Biochemist: What surface of the target does the binder cover?

Structural biologist: A largely hydrophobic face of archaeal A-type ATP synthase subunit F, formed by strands, flanking helices and a loop. The binder lays two helices across it. All structures and outcomes here are computer predictions, not measurements of binding.

Biochemist: The target sequence is: MKVGVVGDRETAIGFRLAGLTDVYEVKNDEEAVKAINELANNENIAFIIITERIAESIKDKLKNINKVIVEIPDKHGKLERIDPVKELIRKAIGVSMK

The 81-residue starting binder is: DDDDDDIDLEDLMEYNQEVMSKLFKHIQKFAEAIEELDKKDKKKKKKLKEELKEMLDLLIDVLGKFYDSVKKLEELIKDSS

Structure prediction before any mutation:
Amino acid sequence: MKVGVVGDRETAIGFRLAGLTDVYEVKNDEEAVKAINELANNENIAFIIITERIAESIKDKLKNINKVIVEIPDKHGKLERIDPVKELIRKAIGVSMK
Amino acid sequence: DDDDDDIDLEDLMEYNQEVMSKLFKHIQKFAEAIEELDKKDKKKKKKLKEELKEMLDLLIDVLGKFYDSVKKLEELIKDSS
């Protein structure tokens, strides 16, 4: 099982330097949606890391994705978003994880 | 500081450190969720716990690779100064 990554140039460079291969650099929402769909349909991808700004920009499309989404900041800093990992755990366990 | 205007490597290192910090926080959340499942009825949640452990192991691997990458960036910045 592997990890997929969707991010901007600096994010993609960082993960490629770390040795990951399923890394998509995307420049707009259309590319982001295509990358997310490819990763979601790949049975070798356990979960998808995506930057917060991209996730916010395509949030309506992310709702249809069946794989776990893990969010990280981009080079422009954090966003205030509901963390999908916290929501998954809260719904599955019924406990607040803060 | 006379180090210069080679901001790309230093900016990349600062960003990668921020990514590592967030990945570590995700690891903590998965570890805490696994502990909560151990407190509850394990039989009903065994599949979820196994999924969380797999994701935790993958995140730990990614974090270790990022740490090694950051150490290499630090060496490049020192050598270029």

What does the first round, Tyr15Asp + Leu58Val in the binder, do?

Structural biologist: It ranks far lower than the start, with no reliable placement on the target. In the binder's first helix, Tyr15 lies against the target's Glu10, Thr11 and Pro73 to Lys75, hydrogen bonding to Thr11 and the Pro73 backbone. Leu58, in the second helix, meets the target's Met1, Val3 and Phe47. Both replacements are shorter, and either could undermine the fit.

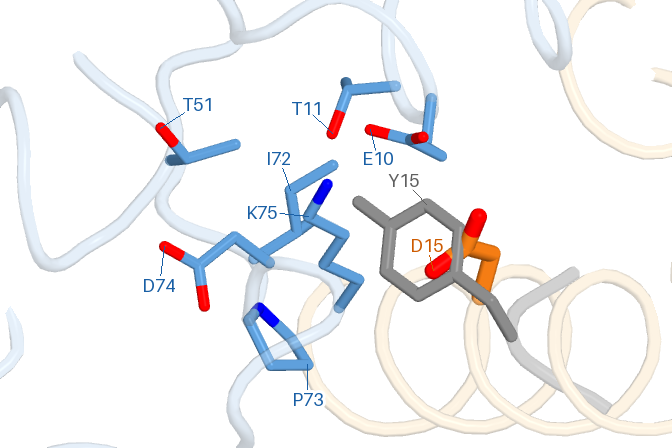
Tyr15Asp, overlaid on the earlier pose near target Glu10, Thr11 and Pro73, with the old side chain gray, the new orange and target residues blue. These views use one predicted model apiece and draw its polar contacts as dashes; the description keeps to bonds found in a majority of the models.

Biochemist: What about Lys40Arg + Lys65Arg?

Structural biologist: The pair is predicted to be helpful and becomes the current lead. Arg40, in the connecting loop, keeps a hydrogen bond to the backbone of target Ile93 and adds packing there. Arg65 touches target Ala18 as lysine does. A close approach between binder Lys25 and target Lys78, both positive, also disappears. Neither edit can be credited alone.

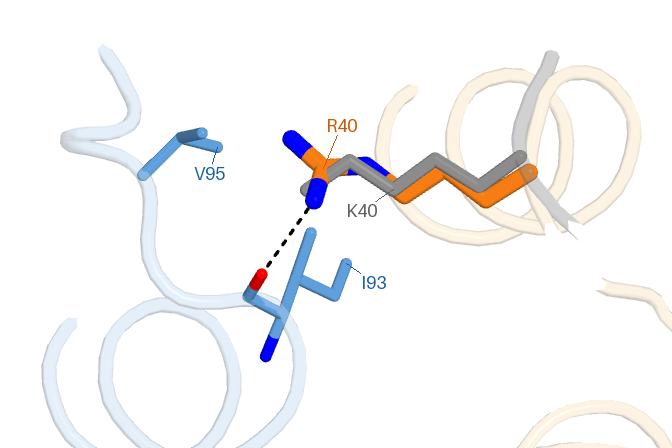
Lys40Arg beside target Ile93 and Val95.

Biochemist: And Leu48Phe?

Structural biologist: It ranks higher, so it joins the current lead. Leucine at this second-helix position reaches only the target's Ala92, while phenylalanine also reaches Leu88. The larger ring probably covers more of that nonpolar patch.

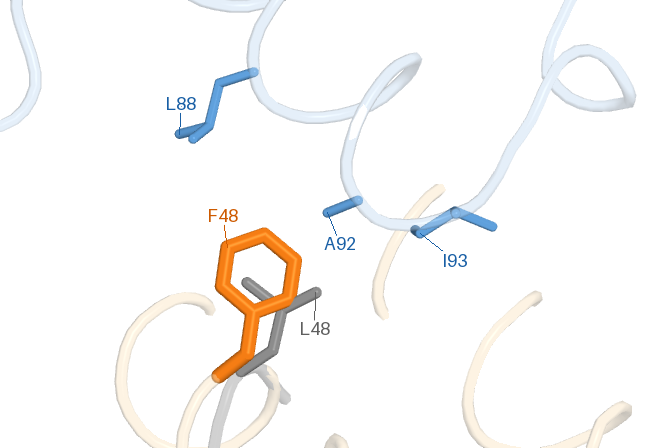
Leu48Phe with target Leu88, Ala92 and Ile93.

Biochemist: How does Glu32Phe + Arg65Val fare?

Structural biologist: It is expected to hurt. Glu32 only grazes target Met97, whereas Phe32 rests on both Val95 and Met97, and Val65 still meets Ala18. The contacts don't explain the drop, though valine's poor fit in helices might contribute.

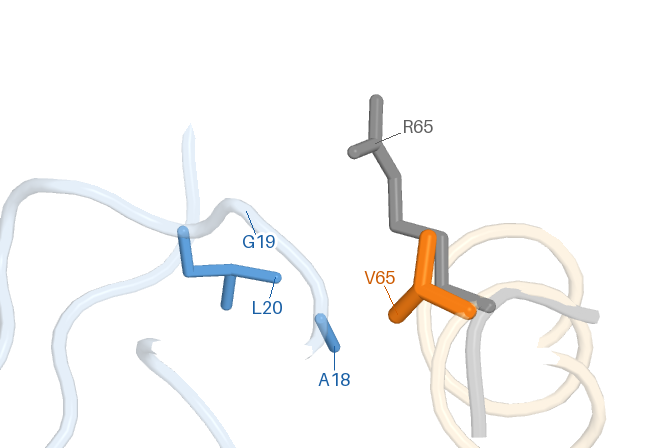
Arg65Val near target Ala18, Gly19 and Leu20.

Biochemist: What happens with Leu23Tyr + Val62Asp?

Structural biologist: This is predicted to be very harmful, and the binder's position becomes uncertain. Val62 sits against the target's Phe15 and Leu20, where burying a charge would probably be costly. Leu23 only brushes the target's Ile49 and Ile72, but a bulkier tyrosine could also be responsible.

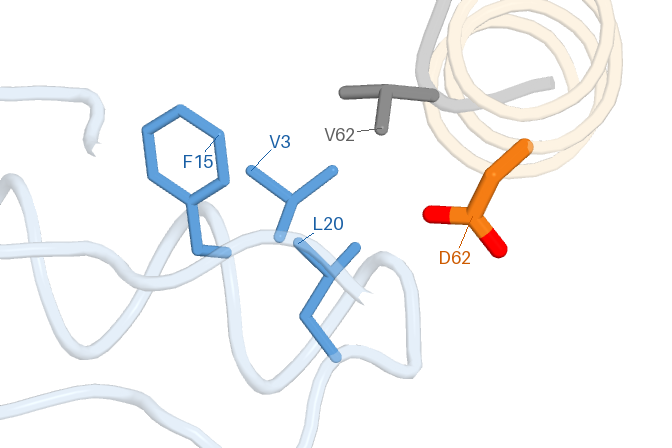
Val62Asp, overlaid on the earlier pose, with target Val3, Phe15 and Leu20.

Biochemist: Lys22Tyr?

Structural biologist: It is predicted to be harmless, with no gain, so the current lead stays. Lys22 forms a salt bridge with target Glu52 and touches Ile72 and Pro73. Tyrosine lies against Pro73 and Lys78 instead, while binder Tyr15 loses its packing with Pro73. The salt bridge seems dispensable.

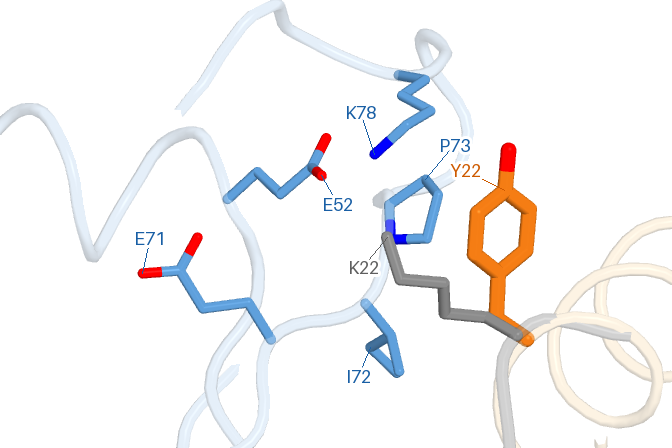
Lys22Tyr among target Glu52, Ile72, Pro73 and Lys78.

Biochemist: Does Lys42Arg change anything?

Structural biologist: It ranks about level and isn't kept. Neither side chain at this loop position makes a lasting contact with the target, although binder Glu36 picks up one with Ile93.

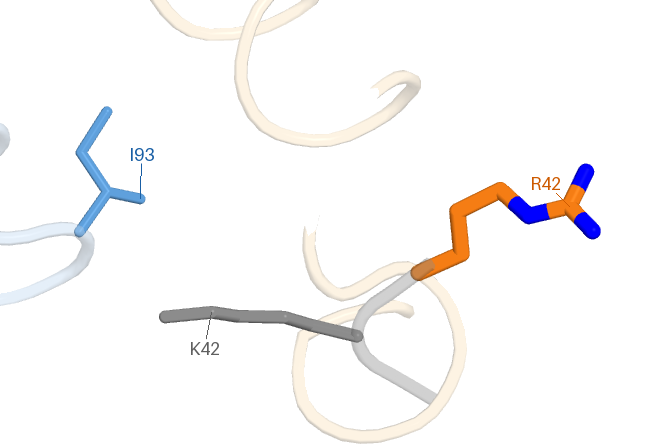
Lys42Arg with target Ile93.

Biochemist: And His26Tyr?

Structural biologist: That is expected to hurt badly. His26, in the first helix, touches the target's Val70 and Val85 and hydrogen bonds to the Glu71 backbone. Tyrosine keeps all that and adds a hydrogen bond to Asp83. Elsewhere, though, binder Lys22 loses its salt bridge, Lys29 leaves Val85, and Lys45 loses its bond to the Ala92 backbone. The larger ring may shift how the binder sits.

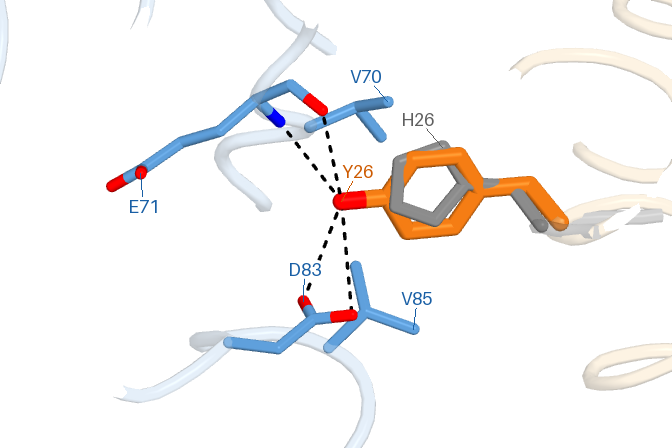
His26Tyr with target Val70, Glu71, Asp83 and Val85.

Biochemist: What of Glu18Asp + Lys22His?

Structural biologist: The ranking hardly moves, and neither is carried forward. The shorter Asp18 nearly loses target Pro73, while His22 keeps Pro73 but gives up Glu52 and Ile72. Binder Glu36 gains contacts with Ile93 and Val95. Again the salt bridge appears optional.

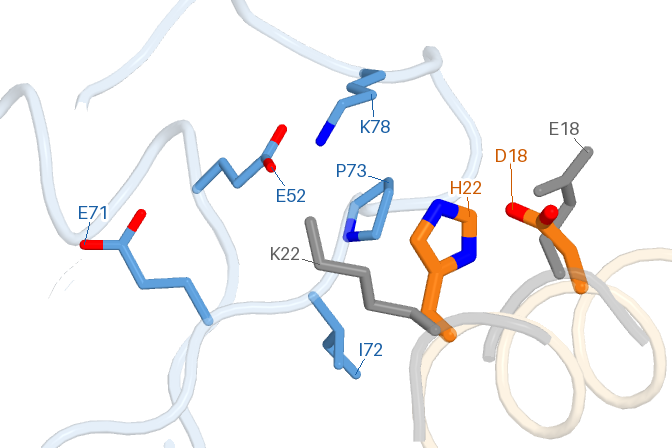
Glu18Asp + Lys22His near target Glu52, Ile72 and Pro73.

Biochemist: How about Leu59Val?

Structural biologist: It ranks far below the current lead. Both side chains touch target Phe47, and the small changes elsewhere offer no clear explanation. Valine is shorter and branches close to the backbone, so it may fill the space poorly or weaken the second helix.

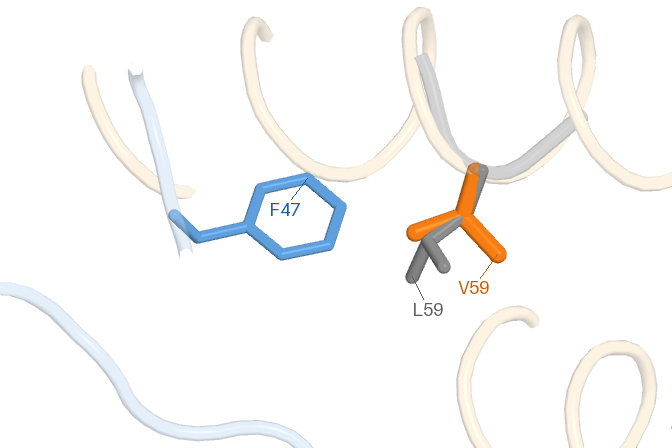
Leu59Val against target Phe47.

Biochemist: What does Leu37Tyr + Phe66Leu give?

Structural biologist: A much lower rank, and no dependable model of the complex. In the current lead, Leu37 rests on target Ile93, and Phe66 covers Gly14, Phe15 and Ala18. One edit adds bulk and the other removes it, and this round can't separate them.

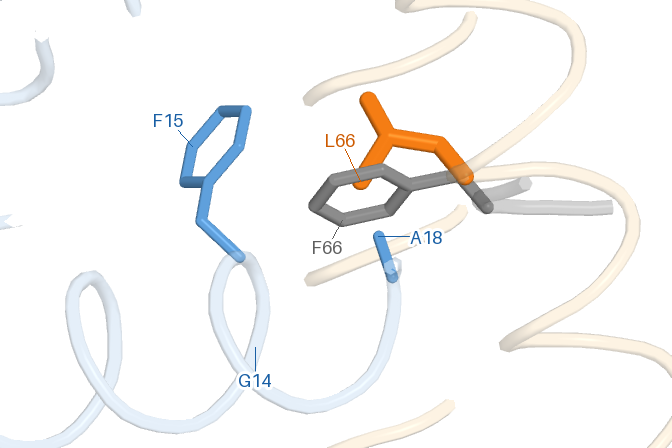
Phe66Leu, overlaid on the earlier pose, near target Gly14, Phe15 and Ala18.

Biochemist: And Tyr15Phe + Phe30Leu?

Structural biologist: Together they are predicted to be strongly harmful. Without the hydroxyl, the ring at 15 stays in its site but loses the hydrogen bonds to target Thr11 and Pro73, along with its packing on Pro73. Leu30 still reaches target Val85. The lost bonds are a plausible cause, but the smaller side chain at 30 may matter too.

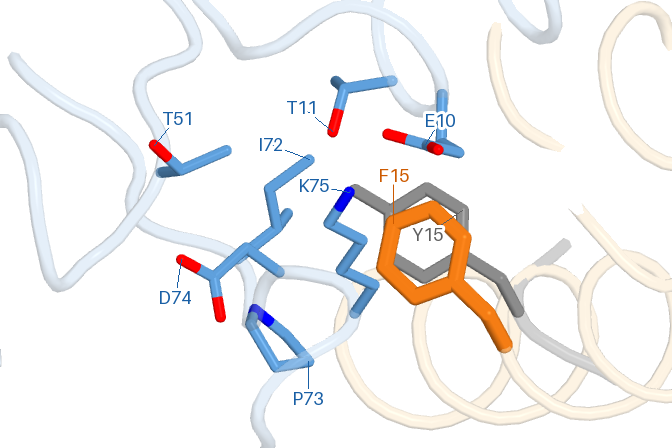
Tyr15Phe with target Thr11, Pro73, Asp74 and Lys75.

Biochemist: Ser69Thr?

Structural biologist: It is expected neither to help nor to hurt, so serine stays. Ser69, in the second helix, skims the target's Leu17 and Ala18. Threonine's extra methyl makes firmer contact with Leu17, apparently to little effect.

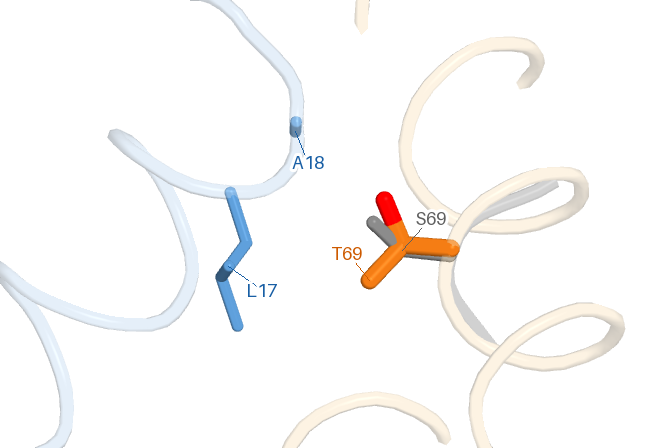
Ser69Thr beside target Leu17 and Ala18.

Biochemist: What about Lys29Thr + Phe66Leu?

Structural biologist: This ranks higher, and both edits enter the current lead. Thr29 gives up lysine's salt bridge with target Asp83 and only brushes Val85 and Lys86. Leu66 keeps Phe15 and Ala18 but leaves Gly14. Elsewhere, binder Glu36 gains target Val95, Val62 gains Val3, and Lys22 loses its salt bridge. The binder may settle better overall, but neither edit is isolated. Since leucine is tolerated at 66 here, Leu37Tyr becomes the likelier cause of the earlier drop.

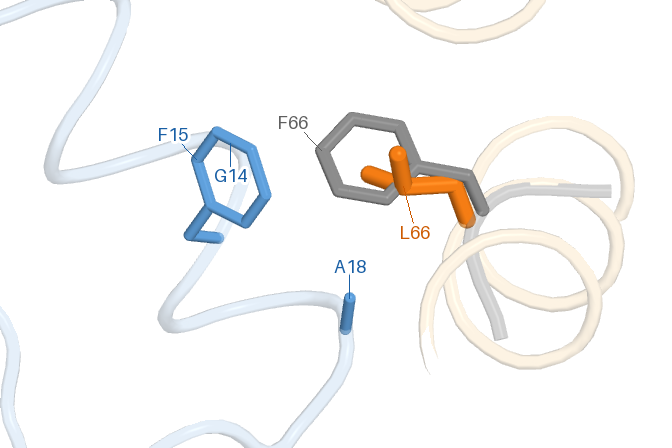
Phe66Leu with target Gly14, Phe15 and Ala18.

Biochemist: How does Leu12Lys do?

Structural biologist: It is predicted to be harmful. Leu12 lightly touches the target's Glu10, Ile13 and Gly14, and lysine grazes only Ile13. Binder Ile7 also loses Arg9 and Ile13, and Ser69 loses Leu17, although Lys22 regains its salt bridge. A charge here may loosen a small hydrophobic cluster.

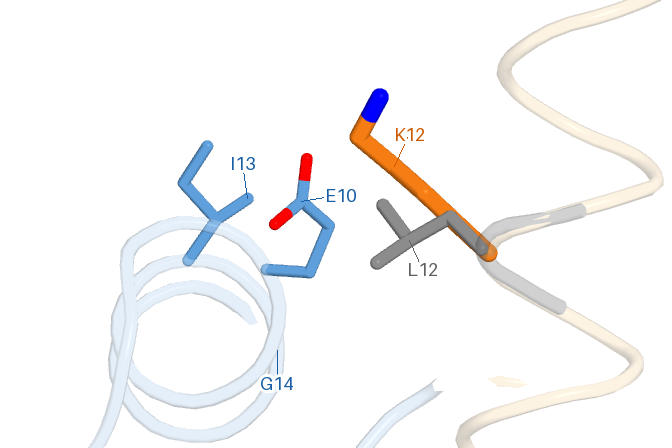
Leu12Lys near target Glu10, Ile13 and Gly14.

Biochemist: And Ala33Met + Lys45Gln?

Structural biologist: The pair ranks lower. Met33 meets target Ile89 as alanine does, and Gln45 keeps the hydrogen bond to the Ala92 backbone. However, binder Glu36 loses Val95 and Phe48 loses Ile93, despite gains elsewhere. Methionine might crowd this region, but the cause is unclear.

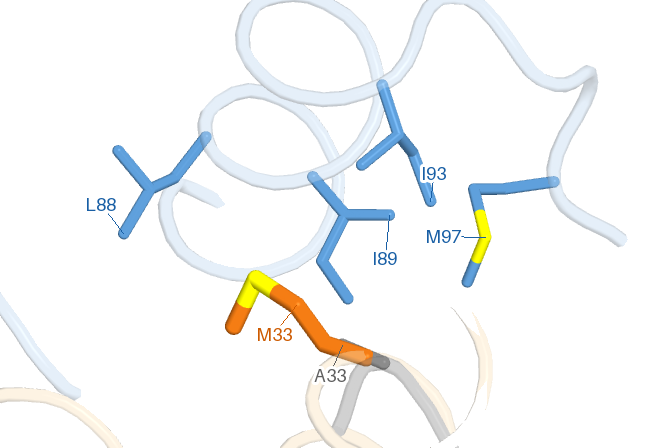
Ala33Met with target Leu88, Ile89, Ile93 and Met97.

Biochemist: Asp5Leu?

Structural biologist: It is predicted to be harmless, without improving on the current lead. Asp5, in the binder's N-terminal tail, makes a backbone hydrogen bond to target Arg9, whereas leucine makes no consistent contact. That bond seems to contribute little.

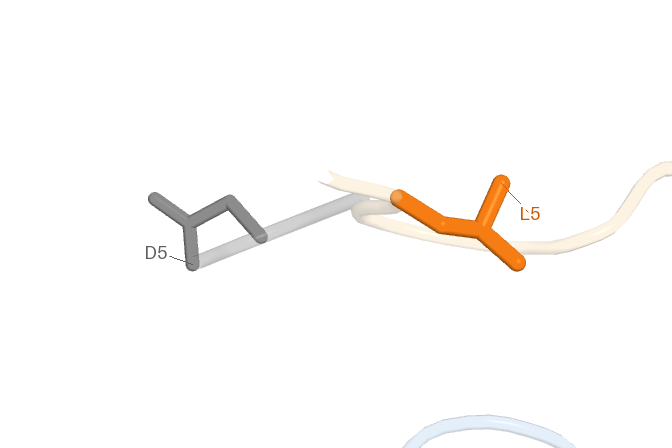
Asp5Leu, with the old binder overlaid on the new pose and no target residue close enough to draw.

Biochemist: Which design comes out best overall?

Structural biologist: The one carrying Lys29Thr + Lys40Arg + Leu48Phe + Lys65Arg + Phe66Leu. It ranks far higher than the start, and its interface is predicted with confidence.

Its sequence is: DDDDDDIDLEDLMEYNQEVMSKLFKHIQTFAEAIEELDKRDKKKKKKFKEELKEMLDLLIDVLGRLYDSVKKLEELIKDSS

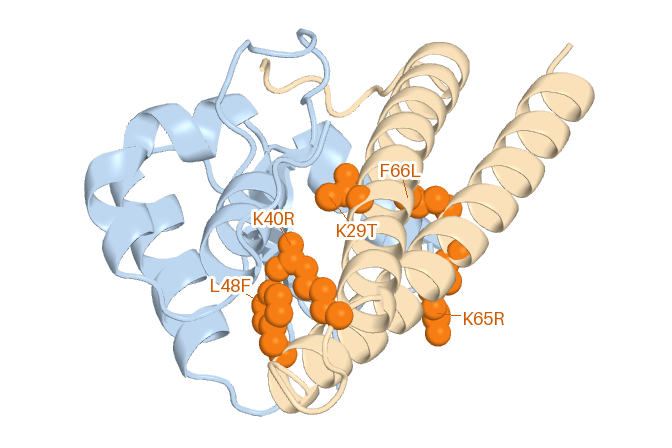
The final complex, with the target pale blue, the binder pale orange and the side chains changed from the start as orange spheres.

Biochemist: So what does this target want from a binder?

Structural biologist: The predictions favor well-fitted nonpolar side chains along the second helix: phenylalanine at 48 against the target's Leu88, Ala92 and Ile93, leucines at 58 and 59 against Phe47, and Val62 and Leu66 against Phe15. On the first helix, they favor Leu12 near the target's Ile13, Tyr15 bonding to Thr11 and Pro73, and histidine over tyrosine at 26, beside Glu71. The best design also keeps Ala33 and Leu37 against the target's Ile89 and Ile93, and has Thr29, Arg40 and Arg65, though evidence for these comes only from paired edits.

The salt bridges from binder positions 22 and 29 appear expendable, and 5, 42 and 69 tolerate the edits tried. The predictions argue against a charge at 12, valine at 59 and tyrosine at 26, and, less certainly, against a charge at 62, extra bulk at 37 or losing the hydroxyl at 15.